# Designing a minibinder against toxin YhaV

The target is the bacterial toxin YhaV.

Target sequence: MRPAPLTVRNGWKLYAHPAFSQRLEVLIGTAEALEKRRPQSYRDHPSAKLLKRTLDLILVEIPRDPNAAEFQLGNTLGPAYRHWRRAKFLGRFRLFFRFSSTHKAIVYAWVNDETTLRKEGSQSDPYAVFIRRLQTGNPPDHWDVLLREADAADFNDGD

Starting binder sequence: METEEQRLDREEDEAYDAAALELFKTRPAFRRRYLEGGGYDPDNPEALAEIASANRQTAGLYLTSEEERELNRRKAAALARIRQ

A model of the two together, with the target as the first chain:
Amino acid sequence: MRPAPLTVRNGWKLYAHPAFSQRLEVLIGTAEALEKRRPQSYRDHPSAKLLKRTLDLILVEIPRDPNAAEFQLGNTLGPAYRHWRRAKFLGRFRLFFRFSSTHKAIVYAWVNDETTLRKEGSQSDPYAVFIRRLQTGNPPDHWDVLLREADAADFNDGD
Amino acid sequence: METEEQRLDREEDEAYDAAALELFKTRPAFRRRYLEGGGYDPDNPEALAEIASANRQTAGLYLTSEEERELNRRKAAALARIRQ
Repeated sequence: MRPAPLTVRNGWKLYAHPAFSQRLEVLIGTAEALEKRRPQSYRDHPSAKLLKRTLDLILVEIPRDPNAAEFQLGNTLGPAYRHWRRAKFLGRFRLFFRFSSTHKAIVYAWVNDETTLRKEGSQSDPYAVFIRRLQTGNPPDHWDVLLREADAADFNDGD
Repeated sequence: METEEQRLDREEDEAYDAAALELFKTRPAFRRRYLEGGGYDPDNPEALAEIASANRQTAGLYLTSEEERELNRRKAAALARIRQ
């Protein structure tokens, strides 16, 4: 009946869409493997830093005010997508999300990864990649579908 | 074609890249971590030239907290020059 958020922060219900949570699960698994191998130094590893900064964004910084000017995109994704928000971190990383004041909910939808930044030697444009993902429906653009898909993903872990 | 929001974001990226390049040139410990993280031999002089032209996008992964504060100061200065 009710969506099952990851948690609640500053009154905001927090959800992770599978497009985001799949990347987050990889980061968590990498950090856990590093911790087991090097428990006293793993926090210095770039993957652990990326995870920590991602978690700071989604659990602390964005829930402080998801409508803050620093997250606003204007027409960056095109005029149809002005309701999307983006957080910049670690220079060239971008994390995309939406929120609804009516539902008091935030859905984290996608973050680019280091493979598009490193291996090809070219700048991958995370905005172009995210536009393409929206056009193919993953994540979906419509709020109700986005939230419903985020809620369904929680069942996979809870079952 | 480029909107104002796209231009402002590009200018921030340019300022970030300039600041990261300055730290790469002036901070040997950061430079070593960055080169090793990218799979480069940090003692190979050609690695310096290659990095100056590419891969600054991941610089943030290799900065300490103190280095990140310095980068942000340099970024602010570079951004001011771009936007004069």

All structures and outcomes here are computed predictions, and experiments might show something different.

## Step 1: Y16L

Problem: What does Y16L do in the binder's first helix?

Solution: The modelled interface deteriorates sharply. Binder Tyr16 rests against target Leu90 and Gly91, whereas with leucine the model cannot place the binder reliably. A broad ring may cover this loop better than a smaller, branched side chain. The starting design remains the running best.

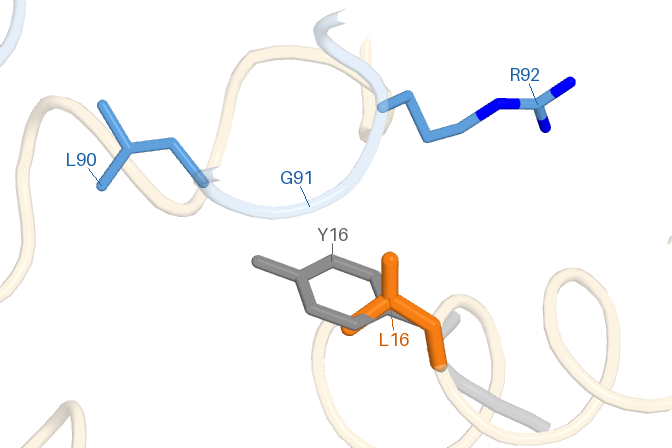
Y16L near target Leu90, Gly91 and Arg92, with the old side chain gray, the new one orange and target residues blue. The close-ups each come from a single predicted structure, whose polar contacts are dashed; only those that persist from model to model count as bonds in the text.

## Step 2: D13Q

Problem: How does removing a charge from the same helix with D13Q play out?

Solution: Predicted binding is about the same, and the edit is not kept. Binder Asp13 forms salt bridges with target Arg92 and Arg94. Glutamine still touches Arg92 and hydrogen-bonds to Arg94, which may compensate for losing them.

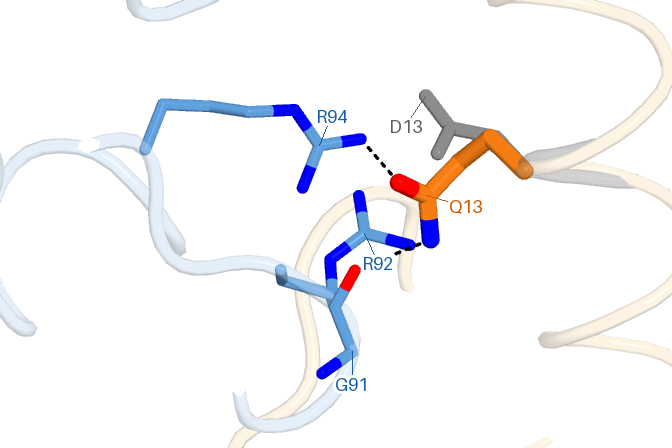
D13Q beside target Gly91, Arg92 and Arg94.

## Step 3: D13Q and R56L

Problem: What if D13Q comes with the binder loop edit R56L?

Solution: The design is far more likely to bind, by the model, and becomes the running best. Binder Gln13 hydrogen-bonds to target Arg94 and touches Arg92 and Arg118, while binder Asp9 gains a salt bridge to Arg118.

Since D13Q alone changes little, R56L appears to matter, by itself or in combination. Position 56 makes no steady target contact before or after, so direct contacts do not explain this. Removing a positive charge may ease the approach to an arginine-rich surface.

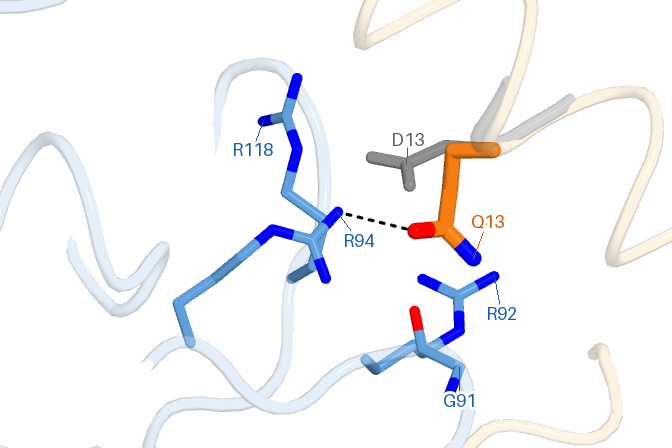
D13Q among target Gly91, Arg92, Arg94 and Arg118.

## Step 4: E12D

Problem: What comes of shortening a first-helix acid with E12D?

Solution: The modelled interface improves, and the edit joins the running best. Both acids form a salt bridge with target Lys88, so the contacts leave the gain unexplained. Aspartate may give up less flexibility in making the same pair.

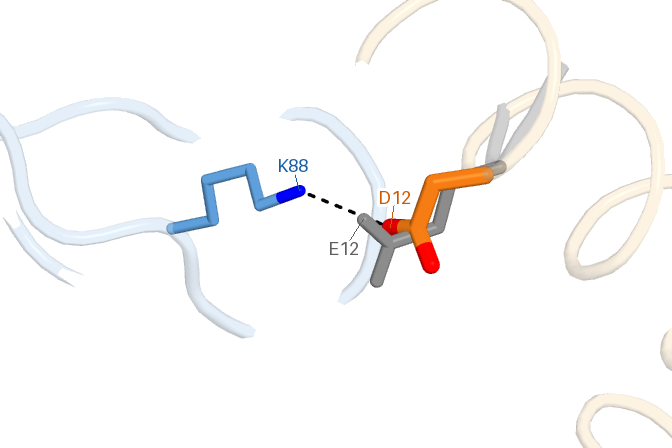
E12D next to target Lys88.

## Step 5: T58Q and L61K

Problem: How do the binder loop edits T58Q and L61K fare?

Solution: By the model, binding is much less likely, so both are dropped. Binder Leu61 nestles against target Pro46, Leu50 and Phe93; lysine loses Leu50 but pairs with Glu114. Binder Gln58 contacts target Glu114 and Leu117, where threonine only grazes Leu117. Lost hydrophobic packing may outweigh the new contacts, though neither edit is tested alone.

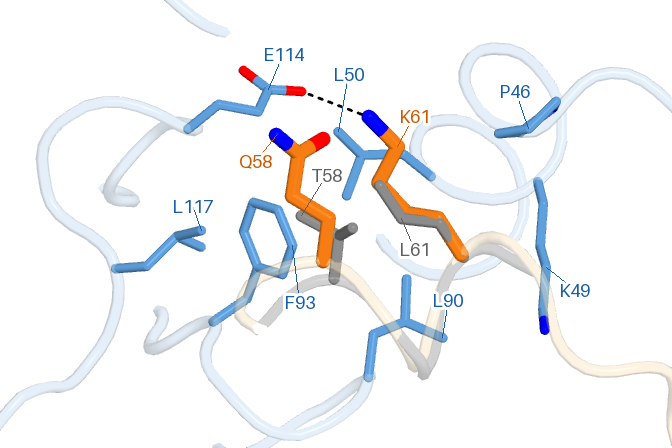
T58Q and L61K with target Pro46, Leu50, Phe93, Glu114 and Leu117.

## Step 6: E68L

Problem: What is the effect of E68L in the binder's fourth helix?

Solution: The modelled interface deteriorates greatly, and Glu68 stays. This binder acid forms salt bridges with target Lys49 and Arg53. Leucine cannot, and no dependable binding arrangement emerges, suggesting that these charge pairs anchor the helix.

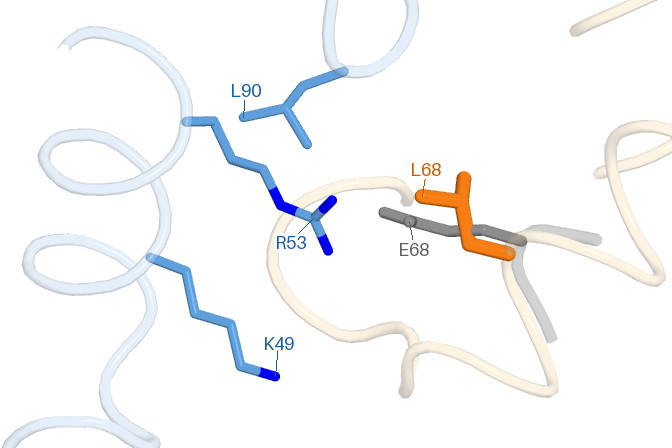
E68L near target Lys49, Arg53 and Leu90.

## Step 7: Y16D and E68F

Problem: What happens when Y16D trades a ring for an acid and E68F does the reverse?

Solution: The design is far less likely to bind, by the model, and is set aside. The edits remove the binder's ring against target Gly91 and its partner for target Lys49 and Arg53, and its placement becomes uncertain. Given steps 1 and 6, either loss could be responsible.

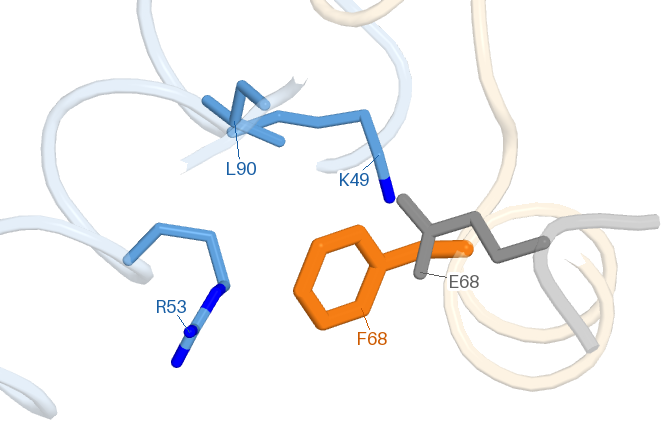
E68F alongside target Lys49, Arg53 and Leu90.

## Step 8: Q13M and Q57S

Problem: How does the binder respond to Q13M in its first helix and Q57S in its loop?

Solution: The modelled interface deteriorates markedly, so both glutamines stay. Binder Met13 touches target Gly91, Arg92 and Arg118 but lacks glutamine's hydrogen bond to Arg94. Binder Ser57 contacts target Leu117 instead of Arg92. Losing a polar partner for Arg94 is a plausible cost, but the two effects cannot be separated.

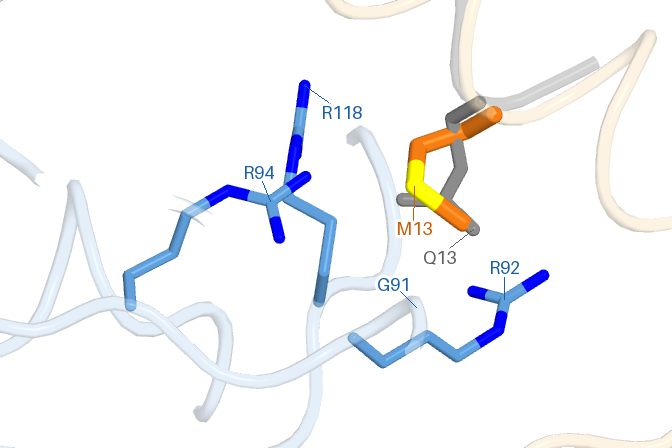
Q13M with target Gly91, Arg92, Arg94 and Arg118.

## Step 9: Q13D and Q57R

Problem: What if those positions take charges, through Q13D and Q57R?

Solution: Binding is less likely, by the model, and the running best stands. Binder Asp13 forms salt bridges with target Arg94 and Arg118, while binder Asp9 trades Arg118 for Lys88. Binder Arg57 still touches target Arg92 but now brings a like charge beside it, and that repulsion may contribute.

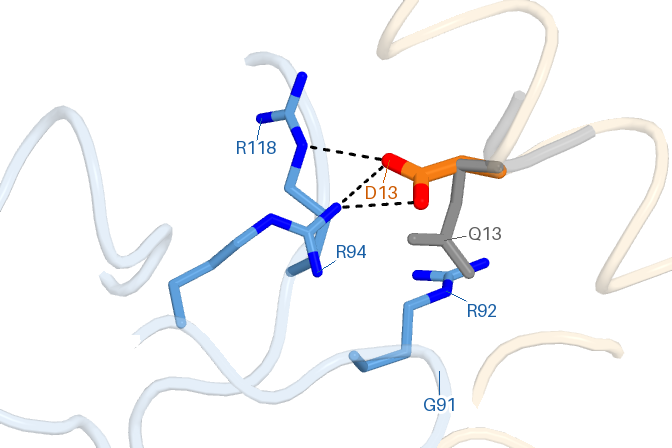
Q13D near target Gly91, Arg92, Arg94 and Arg118.

## Step 10: R10K

Problem: What does the first-helix edit R10K do?

Solution: The modelled interface holds about level, and the edit is not carried forward. Binder Arg10 only brushes target Arg118 and Glu120, while lysine settles against Glu120. Keeping the charge at a marginal contact probably disturbs little.

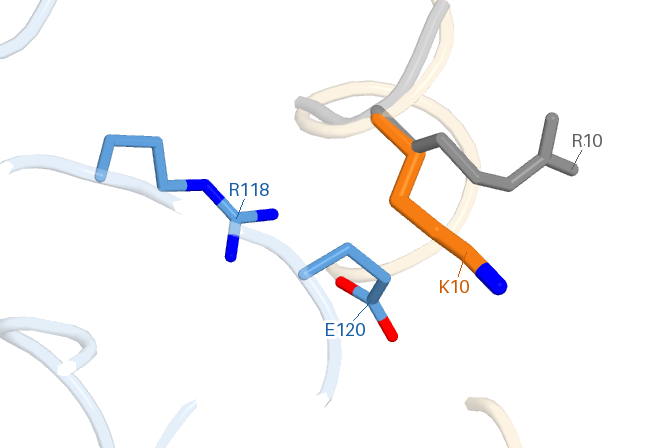
R10K beside target Arg118 and Glu120.

## Step 11: D9E and D12M

Problem: What follows from D9E and D12M, a helical turn apart?

Solution: The modelled interface deteriorates severely, and neither edit is kept. In the running best, binder Asp9 pairs with target Arg94 and Arg118 and hydrogen-bonds to Tyr127, while binder Asp12 pairs with target Lys88. The edited binder has no trustworthy placement, perhaps because lengthening one acid and removing the other disrupts this network.

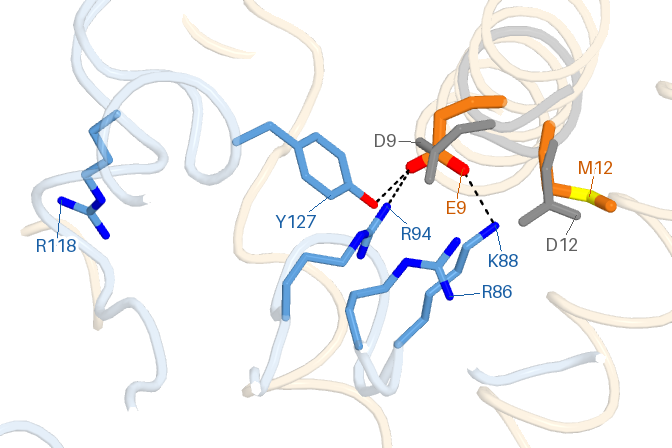
D9E and D12M with target Arg86, Lys88, Arg94, Arg118 and Tyr127.

## Step 12: D9E and Y16F

Problem: How does D9E fare with Y16F instead?

Solution: The model rates this design less likely to bind, so it is discarded. Binder Glu9 keeps aspartate's partners and adds salt bridges to target Arg86 and Lys88, and binder Phe16 still covers target Gly91. However, binder Glu5 and Gln6 lose contact with target Leu73 and Thr76, respectively. The longer acid may shift the helix, or the tyrosine hydroxyl may matter.

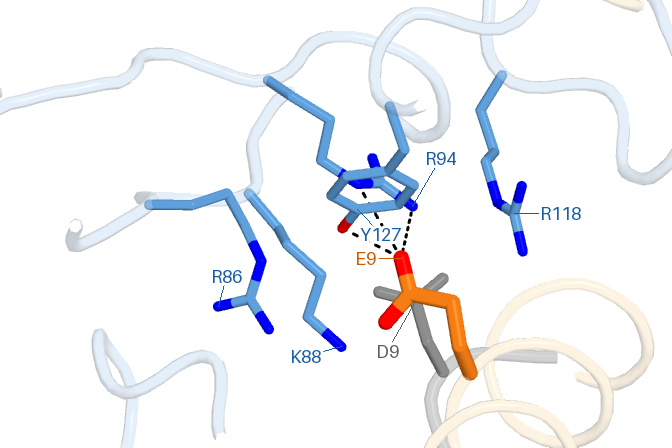
D9E among target Arg86, Lys88, Arg94, Arg118 and Tyr127.

## Step 13: E5D and L63F

Problem: What results from E5D in the first helix and L63F in the loop?

Solution: The modelled interface improves, and both edits enter the running best. Binder Glu5 touches target Leu73 and Gly74; aspartate touches Gly74 and Asn75 and hydrogen-bonds to the Asn75 backbone. Binder Gln6 gains a hydrogen bond to the target's Thr76 backbone. Binder position 63 keeps its backbone hydrogen bond to target Lys49. The helix may sit more snugly, though neither edit can be credited alone.

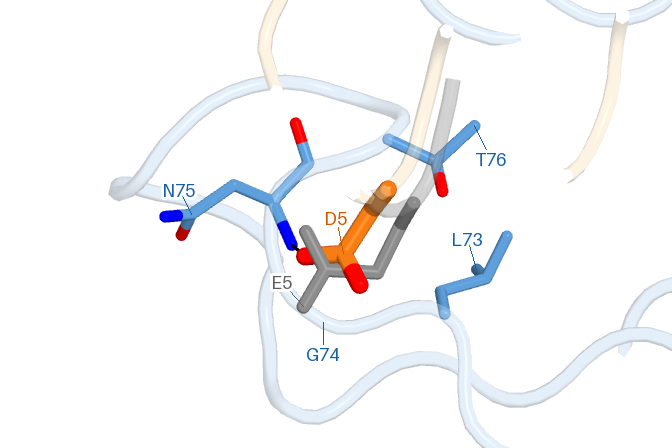
E5D beside target Leu73, Gly74, Asn75 and Thr76.

## Step 14: N55A

Problem: What does trimming a loop side chain with N55A do?

Solution: Predicted binding is essentially unchanged, and binder Asn55 stays. Asparagine and alanine both merely skim target Arg92, so this side chain probably contributes little.

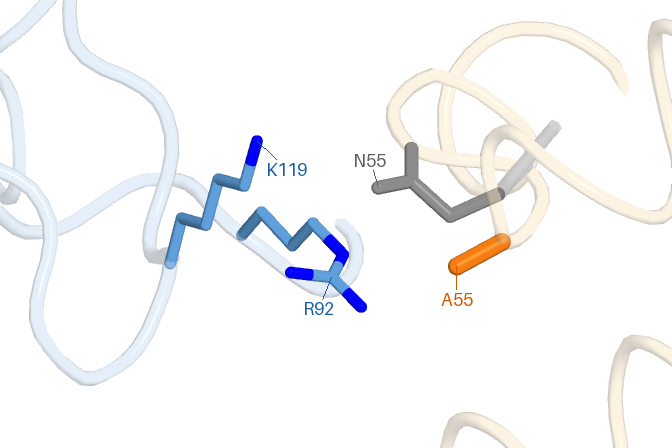
N55A near target Arg92 and Lys119.

## Step 15: D5N and D17L

Problem: What happens when D5N and D17L neutralize two first-helix acids?

Solution: Binding becomes far less likely, by the model, and both edits are dropped. Binder Asp5 hydrogen-bonds to the target's Asn75 backbone, and binder Asp17 pairs with target Arg92. Without them, the model finds no reliable complex. Losing that salt bridge, or negative charge generally, may be the cause.

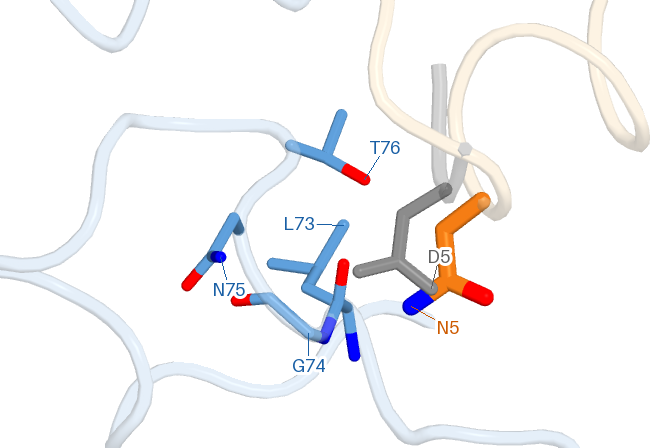
D5N with target Leu73, Gly74, Asn75 and Thr76.

## What YhaV wants from a binder

The overall best design comes from step 13 and carries E5D, E12D, D13Q, R56L and L63F. By the model, it is far more likely to bind than the starting design.

Final sequence: METEDQRLDREDQEAYDAAALELFKTRPAFRRRYLEGGGYDPDNPEALAEIASANLQTAGLYFTSEEERELNRRKAAALARIRQ

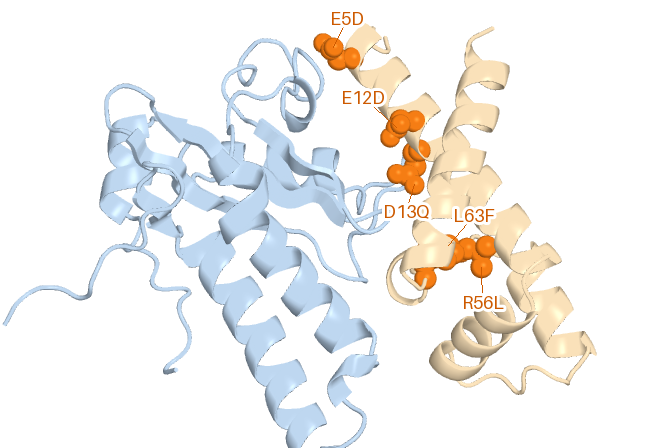
The final complex, with the target pale blue, the binder pale orange and side chains that differ from the start as orange spheres.

The predictions favor acids facing the target's basic residues: binder Asp9 at Arg86, Lys88, Arg94 and Arg118; binder Asp12 at Lys88; binder Asp17 at Arg92; and binder Glu68 at Lys49 and Arg53. Aspartate is preferred to glutamate at binder position 12, and possibly at 5 and 9, where the evidence comes from paired edits.

They also favor a binder with tyrosine at 16 against target Gly91, a polar residue at 13 for target Arg94, and leucine at 61 against target Pro46, Leu50 and Phe93. Alongside Gln13, leucine is preferred to arginine at binder position 56.

The model disfavors hydrophobic replacements for the interface acids and loss of the ring at binder position 16. More tentatively, since these edits come in pairs, it disfavors positive charges at binder positions 57 and 61.